The target is a histidine kinase from Cytophagales, or possibly one domain of it.

Target sequence: MPKITCALLVDDDTTANFLNKRLFQKLDVAEKLLVALNGLEALQLLQANCPGPECPQLILLDINMPVMDGFEFLKAYEQLELAQRQSVVIIMLTTSLNPNDVEKVERAQITGLLNKPLTEAALRRILDEHFED

Starting minibinder sequence: DDDDDSEDGLERRVRRAEYAVYRQLGRIRTAIFEFLILRKQERRGEFPDLREVFRIFRLIIRQIFEHMKTLKRLIRRLIRLIRRYRRLRQ

This is the structural model for those sequences.
């Protein structure tokens, strides 16, 4: 299973972050794991670390967050002048029972959409499909 | 804009209130699944210190209560908006 240099978790939920940090540690699939509690923090981390060796290769992005939600983040992210932007895998994580959120994801230029909570099987599939050896 | 009392303005407010309810229901469902995942890990003995896992269990339960309080408020708002919308339509 491939190992990446850096992943970014964007989620305001303490429980989700606890479980996801444990999952990444258990699988040992990322050298560095960054955590942002909203879209604004995520943008700041990206601007601080990209381009560069600690620029996230994978972003796991919750839709429903305070300050700047996941869709607002994507809109702002697409306007950033980042050299590595097109190579970043973005997977949105949704709790949504709302079909409107599915339609918005299809219009956004992201890699995929998964239901929360993130499972070991789902993370393995993301890495195998998008970071294969 | 969305504050107008026209049929279209109220319809948009109803839709936004409905989306808020759907999102809140999803947060509750996710918290339940997080509890089940953590419980499964705990039953398998994956935690050497039970105090940490019980702290996270308490957080999940607290989150569910807070989500339910918010859901109640959102449903009350949705119902109020639906009633106003129906009065306009006759």
């Amino acid at each position: 299973m491939p190992k990446i240099t850096c992943a970014l978790l964007v989620d305001d939920d303490t429980t989700a972050n606890f479980l996801n940090k444990r999952l990444f540690q258990k699988l040992d699939v990322a050298e560095k794991l960054l955590v942002a509690l909203n879209g604004l923090e995520a943008l700041q981390l990206l601007q601080a670390n990209c381009p560069g060796p600690e620029c996230p290769q994978l972003i796991l992005l919750d839709i429903n967050m305070p300050v700047m939600d996941g869709f607002e983040f994507l809109k702002a992210y697409e306007q950033l002048e980042l050299a590595q932007r097109q190579s970043v895998v973005i997977i949105m994580l949704t709790t949504s029972l709302n079909p409107n959120d599915v339609e918005k994801v299809e219009r956004a230029q992201i890699t995929g959409l998964l239901n929360k909570p993130l499972t070991e099987a789902a993370l393995r599939r993301i890495l195998d499909e998008h970071f294969e050896d | 804009d969305d504050d107008d009392d026209s049929e279209d303005g109220l319809e948009r407010r109803v839709r936004r209130a409905e989306y808020a309810v759907y999102r809140q229901l999803g947060r509750i469902r996710t918290a339940i699944f997080e509890f089940l995942i953590l419980r499964k890990q705990e039953r398998r003995g994956e935690f050497p210190d039970l105090r940490e896992v019980f702290r996270i269990f308490r957080l999940i339960i607290r989150q569910i209560f807070e989500h339910m309080k918010t859901l109640k408020r959102l449903i009350r708002r949705l119902i109020r908006l639906i009633r106003r919308y129906r009065r306009l339509r006759q």

All structures and binding outcomes described here were predicted by computation, and none was measured.

Round 1 changed the binder's Tyr22 to Asp, Gly26 to Ala, Glu46 to Phe and Glu52 to Thr. The variant was predicted to bind far more weakly than the starting design, which remained the incumbent. Tyr22 and Gly26, in the first helix, had lain against the target's Asn98 and grazed its Thr95, respectively. Glu46, in the loop, had formed a salt bridge with the target's Arg22, and Glu52, in the second helix, had rested on its Phe18. The variant could not be placed reliably, so the damage could not be traced to one mutation.

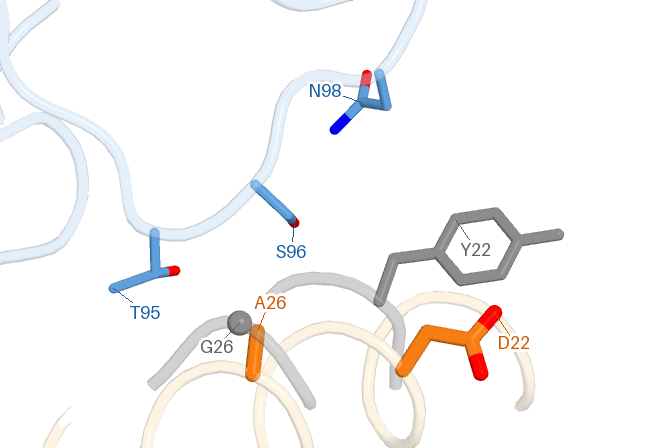
Tyr22 to Asp and Gly26 to Ala near the target's Thr95 and Asn98, with old side chains in gray, new ones in orange and target residues in blue. In every panel, a dashed line is a polar contact in that particular model; a bond that most other predictions lack is treated as absent in the text.

Round 2 tried Gly26 to Gln, Glu34 to Gly, Ile37 to Trp and Ile56 to Met. Predicted affinity fell sharply, and the mutations were dropped. Glu34 had covered the target's Thr15, Leu19 and Pro117, with Ile37 also on that proline and Ile56 on the target's Phe18. Removing one side chain from this patch while enlarging its neighbour may have spoiled the fit, but no dependable pose emerged to show it.

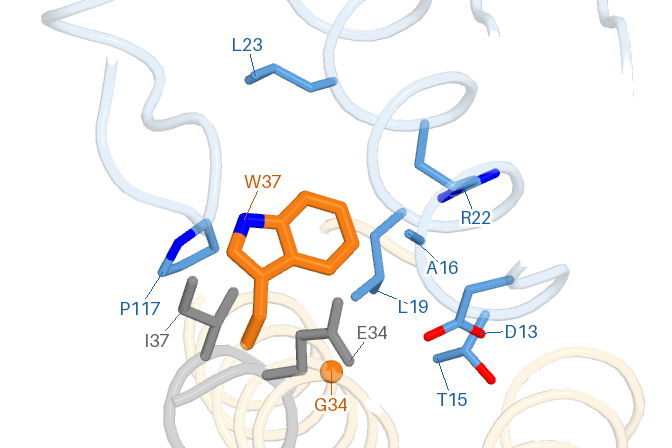
Glu34 to Gly and Ile37 to Trp beside the target's Thr15, Leu19 and Pro117.

Round 3 combined Tyr19 to Asp, Arg23 to His, Leu38 to Val and Phe47 to Leu, and scored below the incumbent. His23 still touched the target's Asn64 but lacked the arginine's hydrogen bond. Asp19 and Val38 no longer reached the target's Asn98 and Leu19, respectively, while Leu47 left its Phe18 and only brushed its Arg22. New salt bridges formed elsewhere, but apparently did not make up for the thinner packing of these smaller side chains.

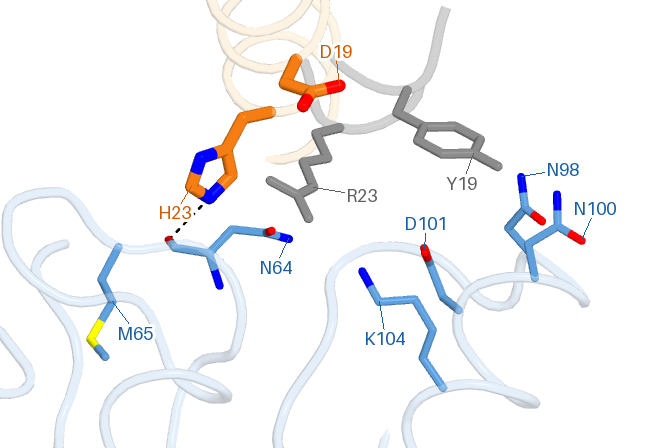
Arg23 to His and Tyr19 to Asp near the target's Asn64 and Asn98.

Round 4 made a single mutation in the first helix, Arg27 to Glu. It was predicted to bind more tightly and became the incumbent. The arginine had hydrogen-bonded to the backbone of the target's Asn64, whereas the glutamate packed against its Thr95 and hydrogen-bonded to it. The binder's Thr30 also gained a bond to the backbone of the target's Lys116, though Tyr22 slipped off the target's Asn98. A carboxylate is a good acceptor for a threonine hydroxyl, and this pairing may have seated the helix better.

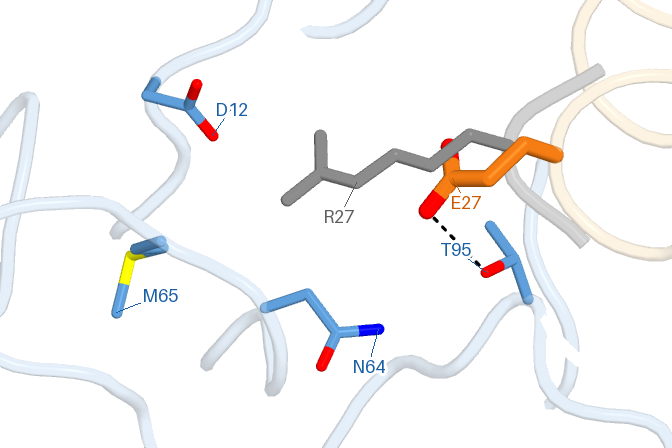
Arg27 to Glu among the target's Asp12, Asn64 and Thr95.

Round 5 introduced Arg16 to Asn, Phe33 to Leu, Glu34 to Gln and Lys40 to Arg. Predicted affinity increased, and all four were carried forward. Positions 16 and 40 made no lasting contact before or after, and Leu33 sat on the target's Pro117 as the phenylalanine had. Gln34 kept the glutamate's packing on the target's Thr15, Leu19 and Pro117 without holding a negative charge next to its Asp13. Relief of that repulsion was a plausible reason for the gain, although the mutation was not tested alone.

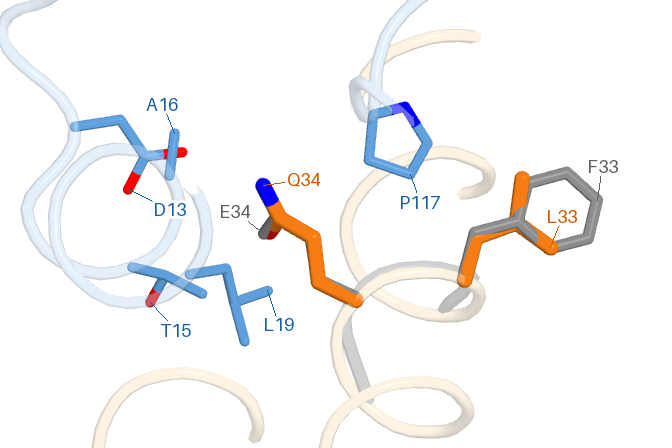
Glu34 to Gln and Phe33 to Leu by the target's Asp13, Thr15, Leu19 and Pro117.

Round 6 changed Tyr22 to Ile, and predicted binding was essentially unchanged. The tyrosine had no stable partner by then, and the isoleucine picked up a contact with the target's Leu97. That contact seemed to be worth little, and the incumbent stayed.

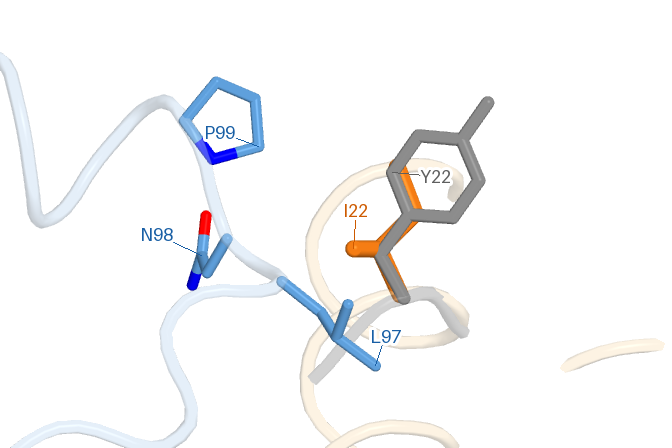
Tyr22 to Ile near the target's Leu97, Asn98 and Pro99.

In round 7, Glu27 to Tyr, Ile37 to Gly and Glu46 to Tyr made a design far less likely to bind, by the model. The old side chains had met the target's Thr95, Pro117 and Arg22, respectively, and the variant had no trustworthy pose. Glycine offers no side chain for packing and tends to weaken a helix, while tyrosine cannot form a salt bridge, so there were several possible causes.

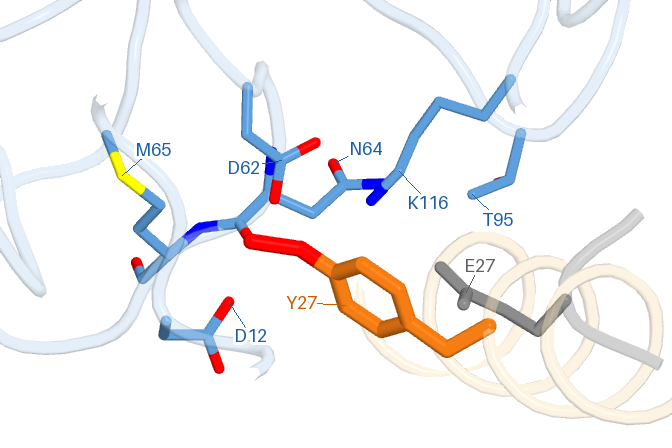
Glu27 to Tyr near the target's Asn64, Thr95 and Lys116.

Round 8 paired Tyr22 to Ile with two mutations in the second helix, Val53 to Thr and Ile56 to Phe. This design was predicted to bind better and took over as the incumbent. Valine had made no steady contact, but the similarly sized Thr53 offered a hydroxyl that hydrogen-bonded to the target's Arg22. Where isoleucine had touched only the target's Phe18, the ring of Phe56 spread across its Thr14 and Thr15 as well. Meanwhile the binder's Glu46 lost its salt bridge to that arginine, and Phe47 left the target's Phe18. Ile22 had no regular partner and had been neutral alone, so the gain probably came from position 53, position 56 or both.

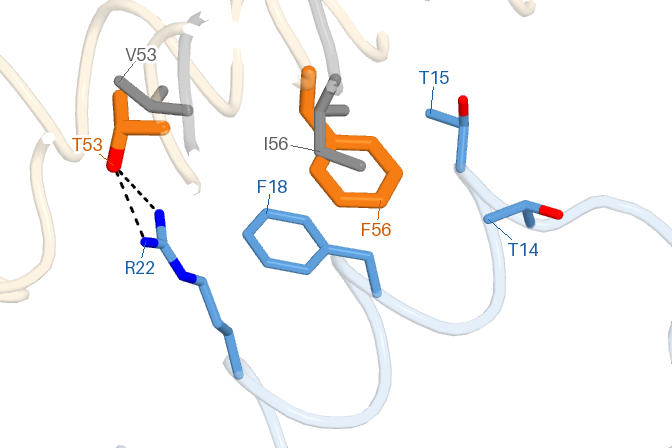
Ile56 to Phe and Val53 to Thr beside the target's Thr14, Thr15, Phe18 and Arg22.

Round 9 tested Leu33 to Trp, Phe47 to Gln and Phe56 to Leu, and scored far below the incumbent. No convincing complex was obtained. The mutations put a bulky ring where leucine had met the target's Pro117, and removed the rings that had lain on its Arg22 and its Thr14, Thr15 and Phe18 patch. Crowding or lost packing could each have contributed.

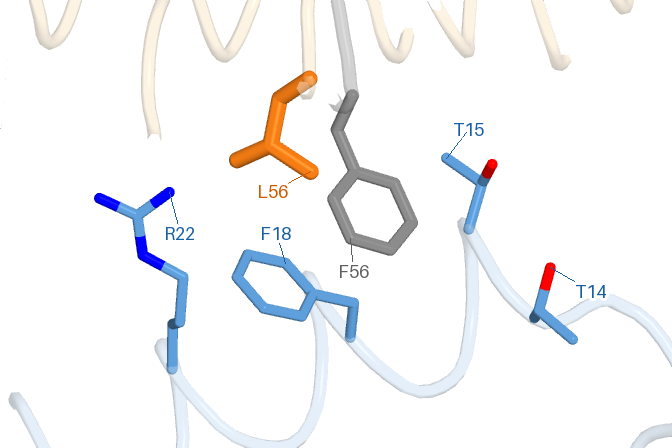
Phe56 to Leu near the target's Thr14, Thr15 and Phe18.

Round 10 brought Gln41 to Asn, Glu46 to Phe, Phe56 to Leu and Gln63 to Val. The result was predicted to bind much worse and was discarded. Asn41 and Val63 lost the glutamines' hydrogen bonds to the target's Arg22 and Thr15, respectively. Glu46 had by then paired with the target's Lys26, and Phe46 traded that salt bridge for packing and a backbone hydrogen bond to the target's Arg22. Leu56 reached only the target's Phe18, and Thr53 lost its bond too. The combined loss of polar anchors and packing probably accounted for the drop.

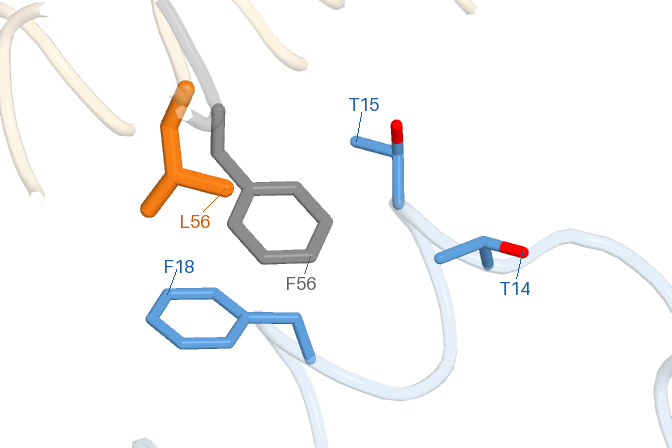
Phe56 to Leu against the target's Thr14, Thr15 and Phe18.

With Thr30 to Tyr, Gln34 to His and Gln63 to Asn in round 11, predicted affinity decreased steeply. Thr30 had nestled against the target's Thr95 and Lys116, bonding to the lysine's backbone, and both glutamines had contacted its Thr15. A tyrosine may have been too large for the threonine's place, but without a credible pose this remained a guess.

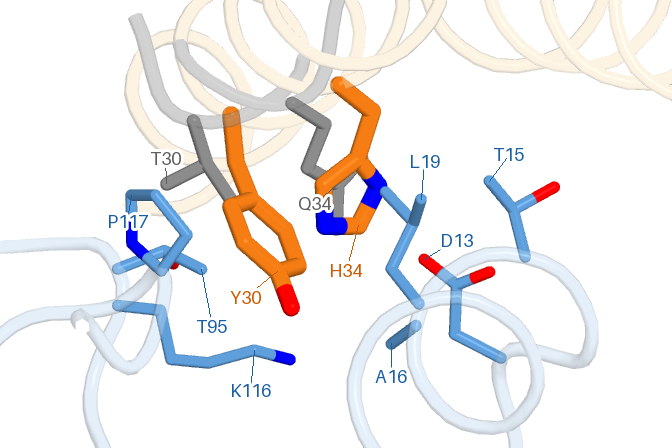
Gln34 to His and Thr30 to Tyr near the target's Thr15, Leu19, Thr95, Lys116 and Pro117.

Round 12 changed only Thr53 to Trp, which was predicted to bind more weakly. The hydrogen bond to the target's Arg22 disappeared, and the tryptophan found no steady contact in return. The binder's loop made new contacts, while its Leu38 came off the target's Leu19. This suggested that a small polar group served position 53 better than a large hydrophobic one.

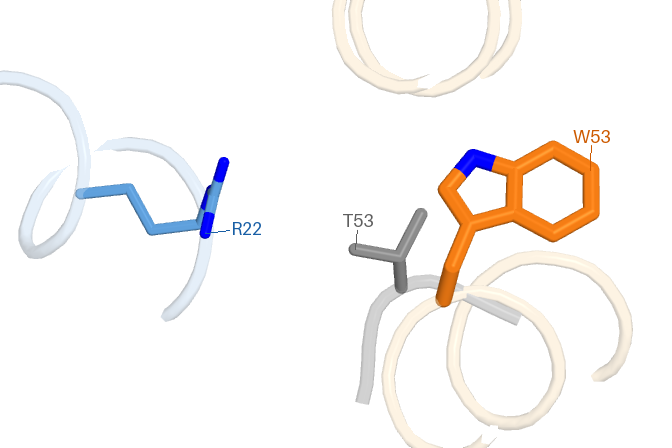
Thr53 to Trp beside the target's Arg22.

Round 13 made Glu11 to Lys, Asn16 to Asp and Tyr19 to Ser, all early in the first helix. The variant scored level with the incumbent and was not adopted. Positions 11 and 16 stayed out of regular contact, and Ser19 only skimmed the target's Asn98, on which the tyrosine had packed. This edge of the interface appeared to contribute little.

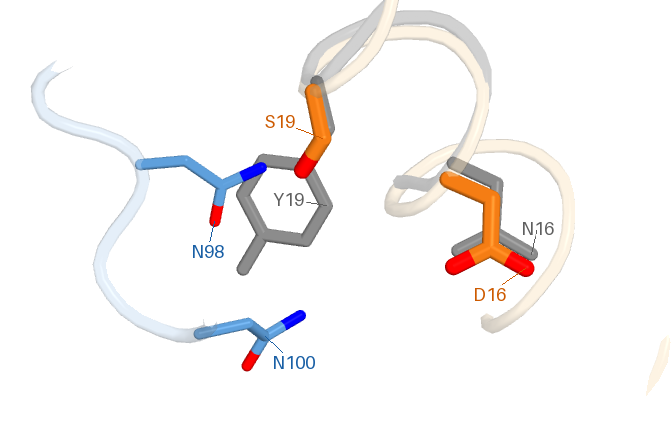
Tyr19 to Ser and Asn16 to Asp near the target's Asn98 and Asn100.

Round 14 combined Glu27 to Leu, Phe47 to Leu, Glu52 to Asp and Thr53 to Ile. By the model, it was much less likely to bind. Leu47 packed on the target's Phe18 and Arg22, and Asp52 stayed on that phenylalanine. However, Leu27 and Ile53 could not make the hydrogen bonds to the target's Thr95 and Arg22, and the polar links from the binder's Glu46 to the target's Lys26 and from Gln63 to its Thr15 also went. Nonpolar contact seemed a poor substitute for these bonds.

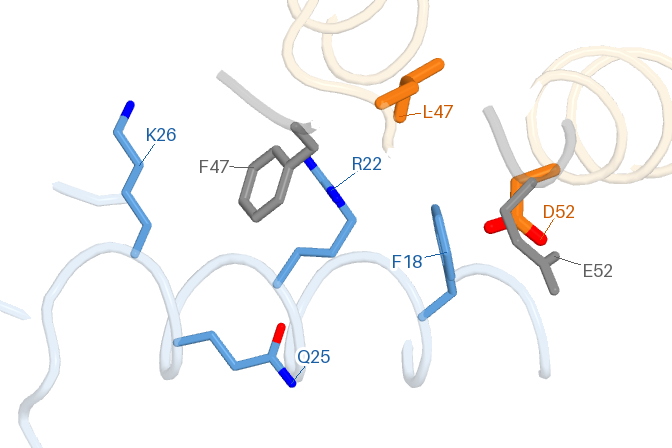
Phe47 to Leu and Glu52 to Asp near the target's Phe18, Arg22 and Lys26.

Round 15 tried Glu27 to Gln, Phe47 to Tyr and Phe56 to Lys, and was predicted to bind far worse. Gln27 touched the target's Thr95 without bonding to it, and Lys56 met its Phe18 but neither of the nearby threonines. Tyr47 added a hydrogen bond to the backbone of the target's Arg22, evidently too little to offset the other changes. A flexible, charged lysine was probably ill suited to a spot that had held an aromatic ring.

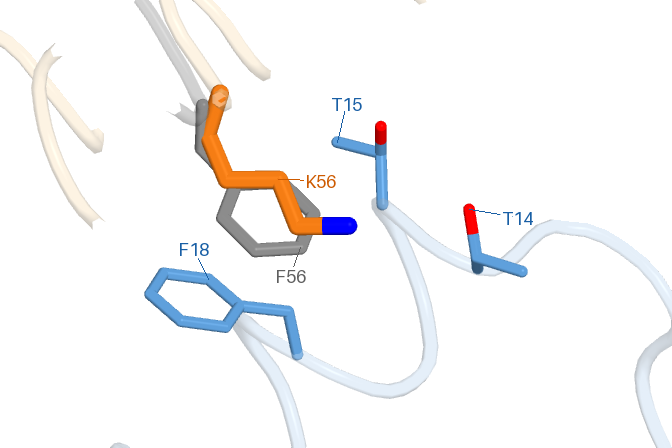
Phe56 to Lys by the target's Thr14, Thr15 and Phe18.

Round 16 changed Gln34 to Leu alone, and predicted affinity decreased greatly. Leucine kept the contacts with the target's Leu19 and Pro117 but exchanged its Thr15 for Ala16. Elsewhere, the binder's Thr53 and Gln63 lost their hydrogen bonds and Leu38 left the target's Leu19. The branched, nonpolar side chain may have shifted the whole binder. Glutamine seemed a better match for a site bordered by both hydrophobic and polar residues.

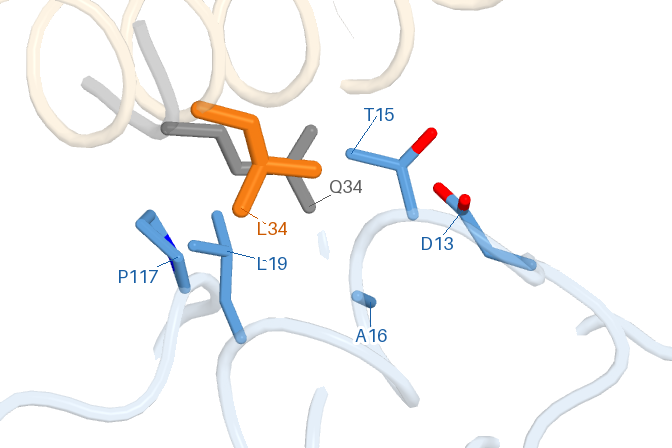
Gln34 to Leu among the target's Thr15, Ala16, Leu19 and Pro117.

Round 17 changed Phe54 to Arg in the second helix, with no appreciable effect on predicted binding. Neither side chain engaged the target, which probably explained why so large a chemical change was tolerated. The incumbent was retained.

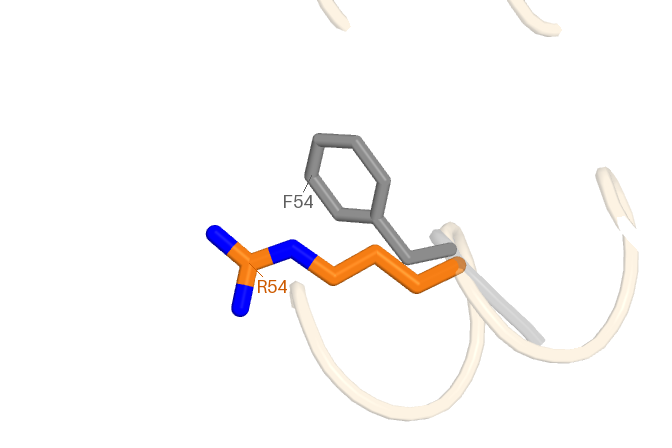
Phe54 to Arg, with no target residue close enough to be drawn.

Round 18 tested Glu27 to Gln, Leu33 to Phe, Thr53 to Asn and Phe56 to Leu, and scored below the incumbent. Phe33 still packed on the target's Pro117, and Asn53 preserved the hydrogen bond to its Arg22. Gln27 again lacked the bond to the target's Thr95, and Leu56 covered only its Phe18. Those losses, along with reduced packing by Gln34 and Leu38, seemed the likelier causes.

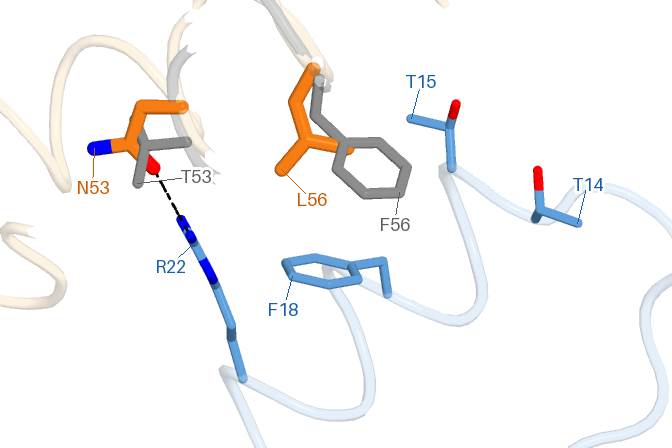
Phe56 to Leu and Thr53 to Asn near the target's Thr14, Thr15, Phe18 and Arg22.

The best design overall was the incumbent from round 8, which had a confidently modelled interface and was predicted to bind far better than the start. It carried Arg16 to Asn, Tyr22 to Ile, Arg27 to Glu, Phe33 to Leu, Glu34 to Gln, Lys40 to Arg, Val53 to Thr and Ile56 to Phe.

Final sequence: DDDDDSEDGLERRVRNAEYAVIRQLGEIRTAILQFLILRRQERRGEFPDLRETFRFFRLIIRQIFEHMKTLKRLIRRLIRLIRRYRRLRQ

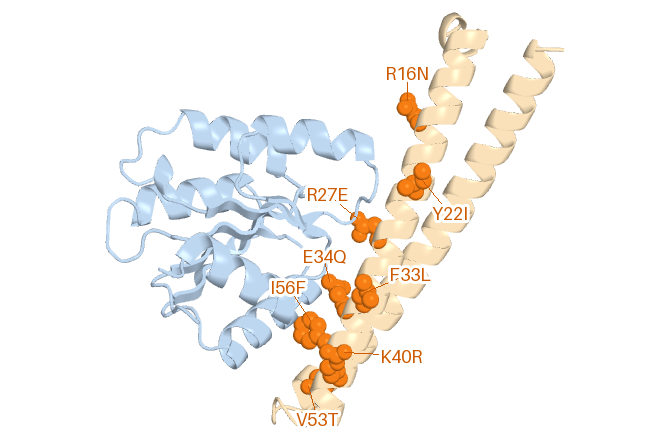
The whole final complex, with the target in pale blue, the binder in pale orange and side chains that differ from the start as orange spheres.

The predictions favor a binder that combines close packing with well-placed polar groups. On its first helix, they favor glutamate at 27 for the target's Thr95, and glutamine at 34 to cover its Thr15, Leu19 and Pro117 without repelling its Asp13. On the second, they favor a small hydrogen-bonding residue at 53 for the target's Arg22, and phenylalanine at 56 across its Thr14, Thr15 and Phe18. Single mutations support the choices at 27, 34 and 53, whereas 56 was only changed in combination.

With less direct evidence, the predictions also favor keeping Thr30 against the target's Lys116, hydrophobic residues at 33, 37 and 38 over its Pro117 and Leu19, Gln41 and Phe47 on its Arg22, Glu46 near its Lys26, and Gln63 on its Thr15. Binder positions 11, 16, 19, 22 and 54 appear to allow more freedom. The changes to avoid, by the model, are leucine at 34, tryptophan at 53, and combinations that remove the ring at 56 or trade the hydrogen-bonding side chains for nonpolar ones.